The target is a type 12 methyltransferase from Pseudomonadota, or possibly one domain of it.

Target sequence: MDRETRIRALWDANAAAWTDAVRGGGIRSRRVATDAAIVEAVLARQPRAVLDVGCGEGWLARALAREGVDVLGVDGAPALIAQAQASGAGRFQVLTQEALAEEGLDARFDGVVCNFALFGKTVVERLFARMPDLLQPRGALIVQTLHPSAVDDEGARRDGWRDGSWQGCGDGFGEAPPWYFRTLDGWRQLIEASGMRLIEYREPSDPADGRPLSLLLIATPS

Starting binder, a 66-residue minibinder: DEVEEELEELIKRFYEDMQIALQALASALEDDDDPESIEFAIENIIQIYQYYYSQIMAVLEEEEEE

This is the structural model for those sequences.
């Protein structure tokens, strides 16, 4: 089984635990910084229509929908999509990132958001190549991902696969999926190779000690 | 034993996921939502079935190969 197929399978297997952690407020980094950061970044652009890629159980799509944004959430894990569809506001479709990259959607969006959703290597490269087709000409891709400081100094120097962990997410999880870490330069190069331009990055930080918790990237079609 | 335990866990998760997916379909039908939401809920039910079917078959095929 290749890594990317394994990532999807492990997310599906952990869907209930993930849903509990997210809805129960048990993930501190989200509660203190990263949830607000992604919501603010999206809403500041005043989008009408947003695609939430890797929407999980739907919290971000619901938060945006409550602000009047027309949101379509997609995720390759049917168990997560079932949770999202059952919980209310927003539209949710089961769709893998591979299928999105290969087939696209018959729509364009003012924003495409990937909030801690980009774990693969090759699938992410193909998805990014599709992004200009998914975005309105003045739309934006908004990505939030793990900060380089989440890996040790040696690991933070290069793009590459990392072992996964459910640390900070609470109890009830099985095996953690692997993920492909990218440096900021790695992200910039991918964005540029995909017909987009990185226009801003942010480092949402822990208010208690100022440590960065995530990397947030905003890109537009070139 | 290990195969039986794995199959029992897969079947349990299938029932749990399908129950939630059927609730989602019922809600979409009751709220008189646009046809797209009904279609998405039906698609997800099909995907849950196909996923668990493939997982169960993979376990059974591994047993036969040994």
């Amino acid at each position: 089984m290749d890594r990317e197929t394994r990532i999807r399978a492990l997310w599906d297997a952990n869907a209930a635990a993930w849903t509990d952690a997210v809805r129960g407020g048990g993930i501190r980094s989200r509660r203190v910084a990263t949830d607000a950061a992604i919501v603010e970044a999206v809403l500041a652009r005043q989008p009408r229509a947003v695609l939430d890629v890797g929407c999980g159980e739907g919290w971000l799509a619901r938060a945006l929908a409550r602000e009047g944004v027309d949101v379509l959430g997609v995720d390759g894990a049917p168990a997560l999509i079932a949770q999202a569809q059952a919980s209310g506001a927003g539209r949710f479709q089961v769709l893998t990132q591979e299928a999105l990259a290969e087939e696209g959607l018959d729509a364009r969006f003012d924003g495409v958001v990937c909030n801690f959703a980009l774990f693969g290597k090759t699938v992410v490269e193909r998805l990014f190549a599709r992004m200009p087709d998914l975005l309105q000409p003045r739309g934006a891709l908004i990505v939030q991902t793990l900060h380089p400081s989440a890996v040790d100094d040696e690991g933070a120097r290069r793009d590459g696969w990392r072992d996964g962990s459910w640390q900070g997410c609470g109890d009830g999880f099985g095996e953690a999926p692997p993920w492909y870490f990218r440096t900021l330069d790695g992200w910039r190069q991918l964005i540029e190779a995909s017909g987009m331009r990185l226009i801003e990055y942010r480092e949402p930080s822990d208010p208690a000690d100022g440590r960065p918790l995530s990397l947030l990237l905003i890109a537009t079609p070139s | 034993d290990e195969v039986e335990e794995e199959l029992e866990e897969l079947i349990k998760r299938f029932y749990e996921d399908m129950q939630i997916a059927l609730q989602a379909l019922a809600s979409a039908l009751e709220d008189d939502d646009d046809p797209e939401s009904i279609e998405f809920a039906i698609e997800n039910i099909i995907q849950i079935y196909q996923y668990y079917y493939s997982q169960i078959m993979a376990v059974l095929e591994e047993e036969e190969e040994e």

The site on the target spans an N-terminal helix (R8, A9, D12, A13), an alanine-rich helix (P78, A79, I81, A82, Q85, A86) and neighboring strands (L72, R91 to V94). The binder faces it with two helices. All structures and outcomes here come from computation, and no affinity has been measured.

## Round 1: I20L/A41P/Y52N

With I20L/A41P/Y52N, the design is predicted to be a far poorer binder than the start. Originally, I20 in helix 1 packs against target A82 and Q83, while A41 and Y52 in helix 2 only graze target Q85 and D12. The variant has no reliable pose, so its contacts cannot be read. A proline inside a helix is a natural suspect, since it breaks backbone hydrogen bonding, but it is not tested alone.

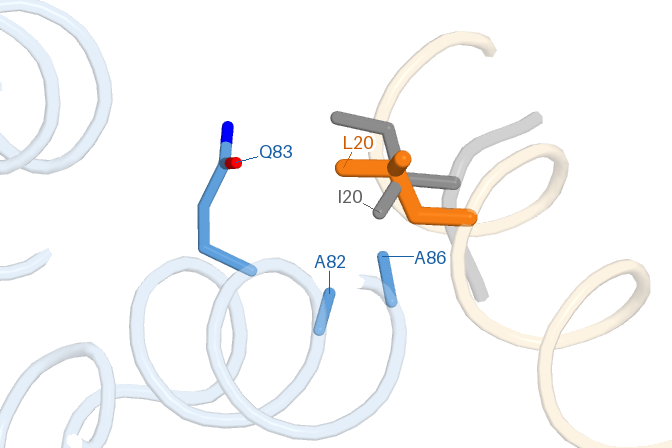
I20L near target A82, Q83 and A86, with the old side chain gray, the new one orange and target residues blue. Only one of the repeated predictions is pictured each time, with dashes for its possible hydrogen bonds; the text goes by what most predictions agree on, which may be fewer bonds.

## Round 2: I20Y/E36Y/N44F

The modelled interaction of the I20Y/E36Y/N44F variant loses a great deal of strength against the start, and no convincing placement emerges. In the starting complex, binder E36 forms a salt bridge with target R91. Binder N44 hydrogen-bonds to the backbone of target P78 and packs on P78, I81 and V94. The replacements remove that charge and that amide, and put bulky rings at all three positions. Crowding and lost polar contacts are both plausible causes.

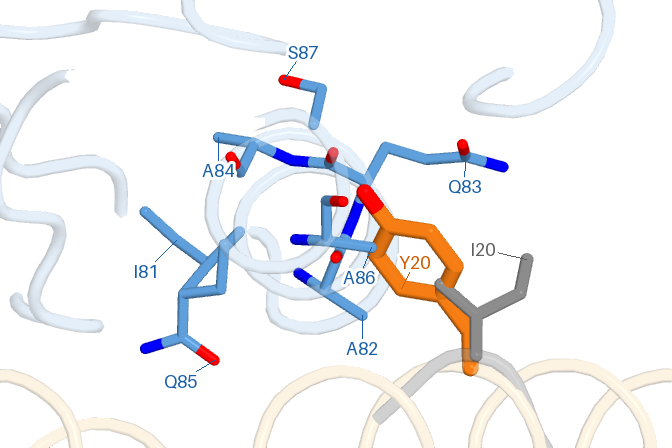
I20Y, laid onto the earlier design's pose, beside target residues I81 to S87.

## Round 3: Q47A

It would seem that Q47A leaves predicted affinity higher. In helix 2, alanine packs against target P78 and V94 just as glutamine did. A methyl group may suit this nonpolar patch better than a long side chain with a polar tip, and alanine also favors helices. Elsewhere, binder D17 no longer sits close to the like charge of target D12, which may ease repulsion. Q47A is carried forward.

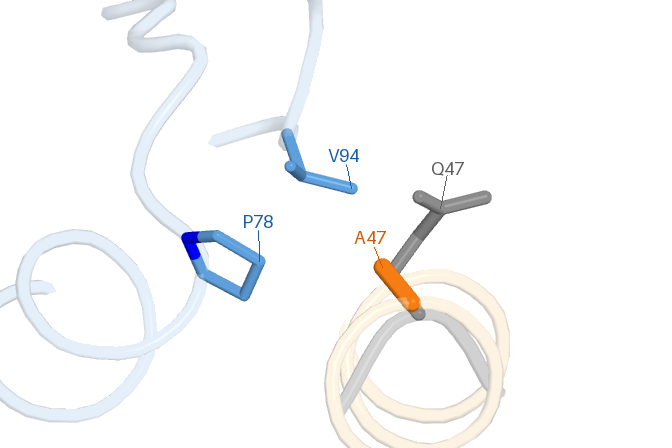
Q47A with target P78 and V94.

## Round 4: D17T/F40I/A58E

Here D17T/F40I/A58E is examined. Predicted binding is enhanced by it, and the pose shifts. Binder D17 lay against target A79, whereas T17 rests on P78 and A82. F40 covered target L72, F92 and Q93 and made a backbone hydrogen bond with Q85, while the smaller I40 keeps only Q93. Position 58, previously out of steady contact, now brushes target M1.

Binder R13 gains a salt bridge with target D12 and packs against D12 and A79. Binder I20 leaves target Q83, and binder N44 leaves P78, now bonding to the backbone of target F92 and V94. Removing an acid near D12 may help the arginine settle there, though no single replacement can take the credit. All three are kept.

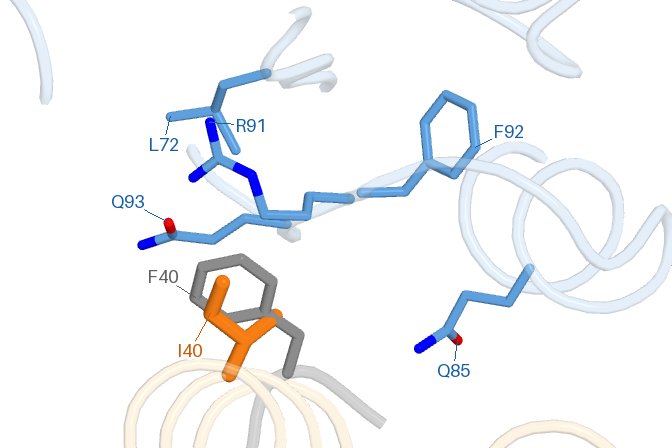
F40I among target L72, Q85, R91, F92 and Q93.

## Round 5: Y52K

Y52K likely makes a far poorer binder than the best design so far, by prediction. In helix 2, Y52 hydrogen-bonds to target D12, and lysine turns this into a salt bridge. That looks attractive, but binder R13 loses its own bridge to D12, along with its packing on D12 and A79. New contacts from binder T17, N44 and I48 do not compensate. The two positive side chains probably compete for one carboxylate, which a neutral tyrosine can share with the arginine.

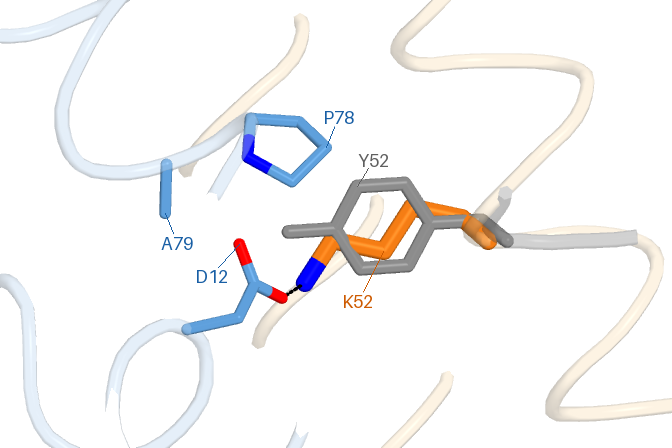
Y52K near target D12, P78 and A79.

## Round 6: I20T

The I20T variant is computed to keep the interaction strength of the best design so far. Isoleucine spans target A82 and A86, while threonine reaches only A82. Binder E36 gains packing on target R91, and binder I48 on P78. Either these offset the loss or the A86 contact matters little. The design keeps I20.

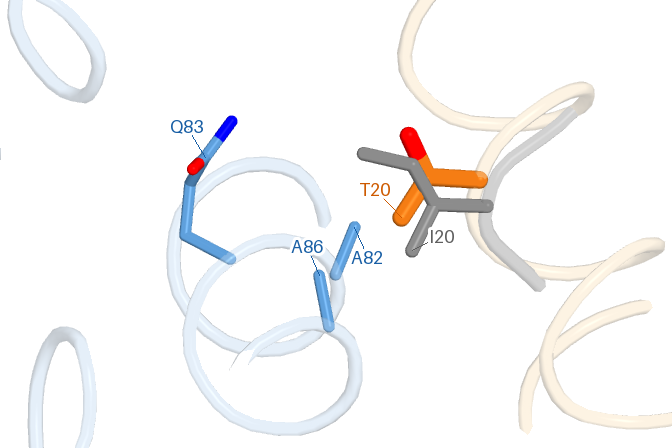
I20T beside target A82, Q83 and A86.

## Round 7: N44D

N44D appears to leave predicted affinity much lower. Binder N44 hydrogen-bonds to the backbone of target F92 and V94 and packs on Q93 and V94. Aspartate holds on to V94 and finds a hydrogen bond with target Q85, but loses F92 and Q93. The bridge between binder E36 and target R91 also goes.

The two side chains are nearly the same shape, so chemistry is the likely cause. Asparagine can both donate and accept hydrogen bonds along a strand's backbone, whereas aspartate only accepts, and its charge is costly to bury.

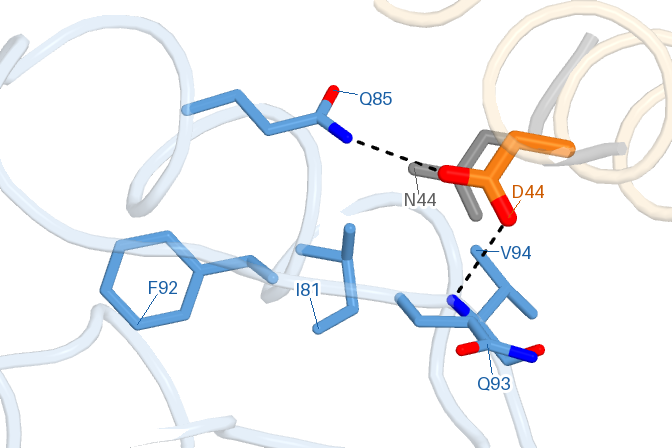
N44D with target I81, Q85, F92, Q93 and V94.

## Round 8: D1N

This round examines D1N, and modelled binding is essentially unaffected. Neither residue makes steady contact with the target from the binder's N-terminal loop, so removing the charge here probably matters little. The replacement is not kept.

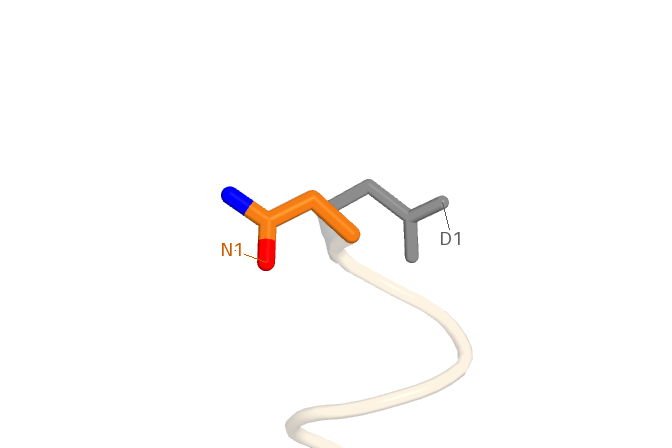
D1N, with no target residue close enough to be drawn.

## Round 9: I20V/E43V/N44R

I20V/E43V/N44R gives what is expected to be a much weaker binder than the best design so far, with no dependable pose. Beforehand, binder I20 packs on target A82 and A86, E43 only skims Q93, and N44 bonds to the target strand. Arginine may be too long to take over that role. This would fit the losses with phenylalanine and aspartate at position 44, although only aspartate was tested alone.

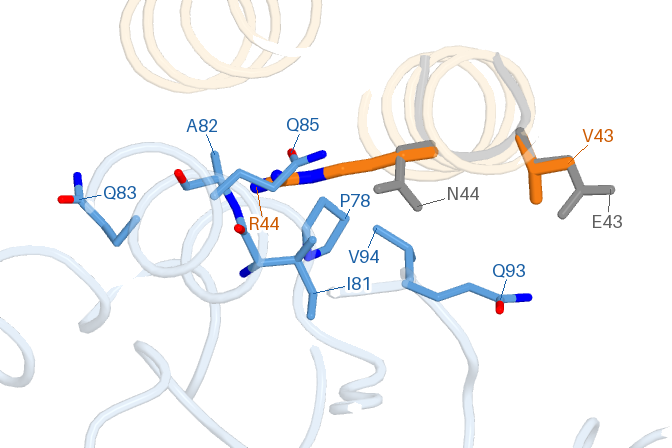
N44R and E43V, laid onto the earlier design's pose, near target P78, I81, Q85, Q93 and V94.

## Round 10: A21L/E43K/I48T

The predicted interaction of the A21L/E43K/I48T variant gains strength over the best design so far. In helix 1, A21 merely grazed target Q85, and the longer leucine packs against A82. In helix 2, T48 settles on target P78, which isoleucine hardly reached. Position 43 reverses its charge but still only skims target Q93. A closer fit around the alanine-rich helix is a reasonable explanation, though the contributions cannot be separated. All three are carried forward.

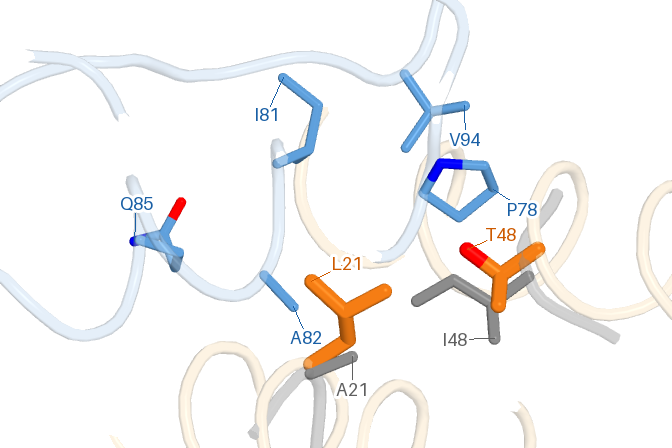
A21L and I48T with target P78, I81, A82, Q85 and V94.

## Round 11: I20T/S37D/Y53T

It would seem that I20T/S37D/Y53T leaves computed affinity where it was. T20 preserves the packing on target A82 and A86, and position 53 stays out of steady contact. Unlike serine, binder D37 reaches target R91, packing against it and forming a salt bridge. Binder L21 adds packing on target Q85, and binder Y52 on D12. These additions bring no net gain, perhaps partly because R91 already has an acidic partner in binder E36. None of the replacements is kept.

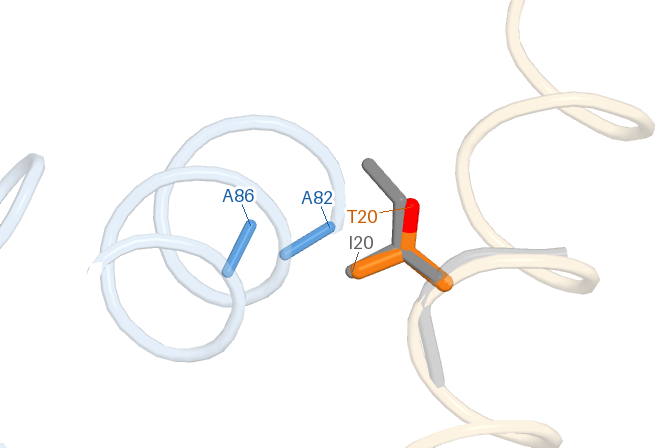
I20T against target A82 and A86.

## Round 12: I20V/I40L/E58K

Next is I20V/I40L/E58K, which leaves predicted binding about the same. Valine retains isoleucine's contacts with target A82 and A86. L40 extends from target Q93 to R91 and F92, but binder E36 loses its bridge to R91, so the two effects may cancel. K58 brushes target T5 as well as M1. The best design so far stands. The tolerance of valine here also points away from I20V as the cause of the loss in round 9.

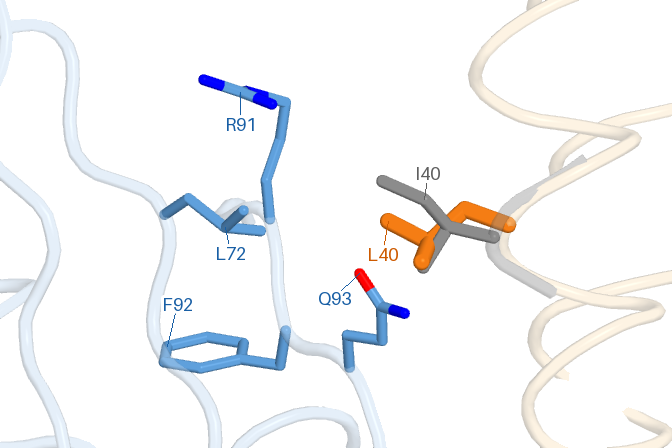
I40L beside target L72, R91, F92 and Q93.

## Round 13: S27K/Y51F/Q55E

With S27K/Y51F/Q55E, the binder is predicted to be on par with the best design so far. Position 27 has no steady contact before or after. In helix 2, F51 packs on target R8, D12 and P78 as tyrosine did, suggesting that the hydroxyl is dispensable. E55 packs against target A9, which glutamine only grazed, without evident benefit. The variant is set aside.

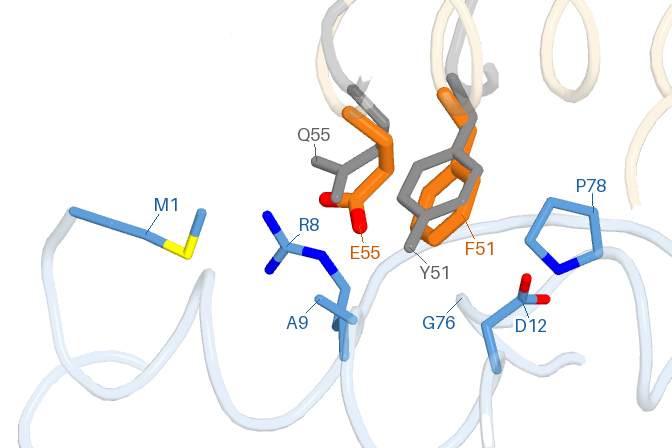
Y51F and Q55E near target M1, R8, A9, D12 and P78.

## Round 14: M18A/Y51F/Q55E

The M18A/Y51F/Q55E variant roughly keeps the modelled strength of the best design so far. Binder position 18 makes no steady contact as either residue. F51 stays on target D12 and P78 but loses R8, E55 lightly touches target T5 and A9, and binder T17 gains A79. These small exchanges seem to balance, and nothing is carried forward.

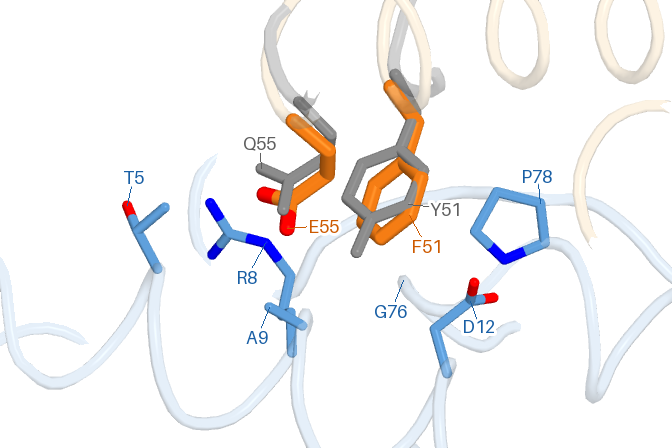
Y51F and Q55E near target T5, R8, A9, D12 and P78.

## Round 15: I20T/Y51F/Q55E

I20T/Y51F/Q55E seems to leave predicted affinity unchanged. T20 holds target A82 but gives up A86, F51 retains R8, D12 and P78, and E55 just reaches target M1 and A9. As in earlier rounds, these positions appear to tolerate conservative changes without gaining from them. The variant is not adopted.

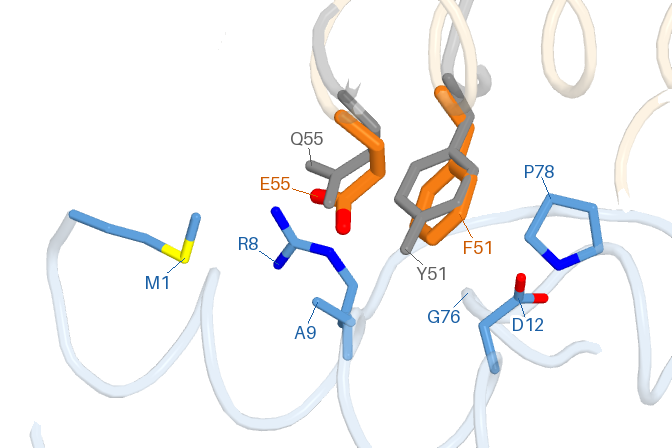
Y51F and Q55E with target M1, R8, A9, D12 and P78.

## The resulting design

The best design overall comes from round 10 and carries D17T/A21L/F40I/E43K/Q47A/I48T/A58E. It is predicted to bind far better than the start, and its interface is modelled with confidence.

Final binder sequence: DEVEEELEELIKRFYETMQILLQALASALEDDDDPESIEIAIKNIIATYQYYYSQIMEVLEEEEEE

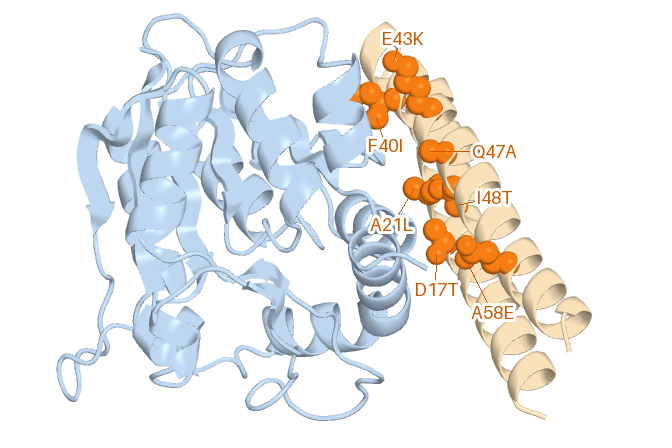
The whole final complex, with the target pale blue, the binder pale orange and side chains that differ from the start as orange spheres.

## What the target wants

The predictions favor a binder with two well-matched polar contacts. One is a neutral amide at position 44, bonding to the backbone of target F92 and V94. The other surrounds target D12, with binder R13 supplying the salt bridge and Y52 a neutral hydrogen bond.

Between them, the predictions favor small or medium side chains against the target's nonpolar surface. Alanine at binder position 47, lying on target V94, is the only gain traced to a single replacement. Binder T17, L21 and T48, each introduced with other changes, cover target P78 and A82. Position 20 accepts isoleucine, valine or threonine, position 40 isoleucine or leucine, and position 51 tyrosine or phenylalanine. Binder E36 pairs with target R91, though a second acid there shows no predicted benefit.

The clearest things to avoid are aspartate at position 44 and a lysine at 52 that competes for target D12. Proline within helix 2 and bulky residues at 20 or 44 are also suspect, but were tried only in combination. Changes at the edge of the interface or away from it show little sign of improving predicted binding.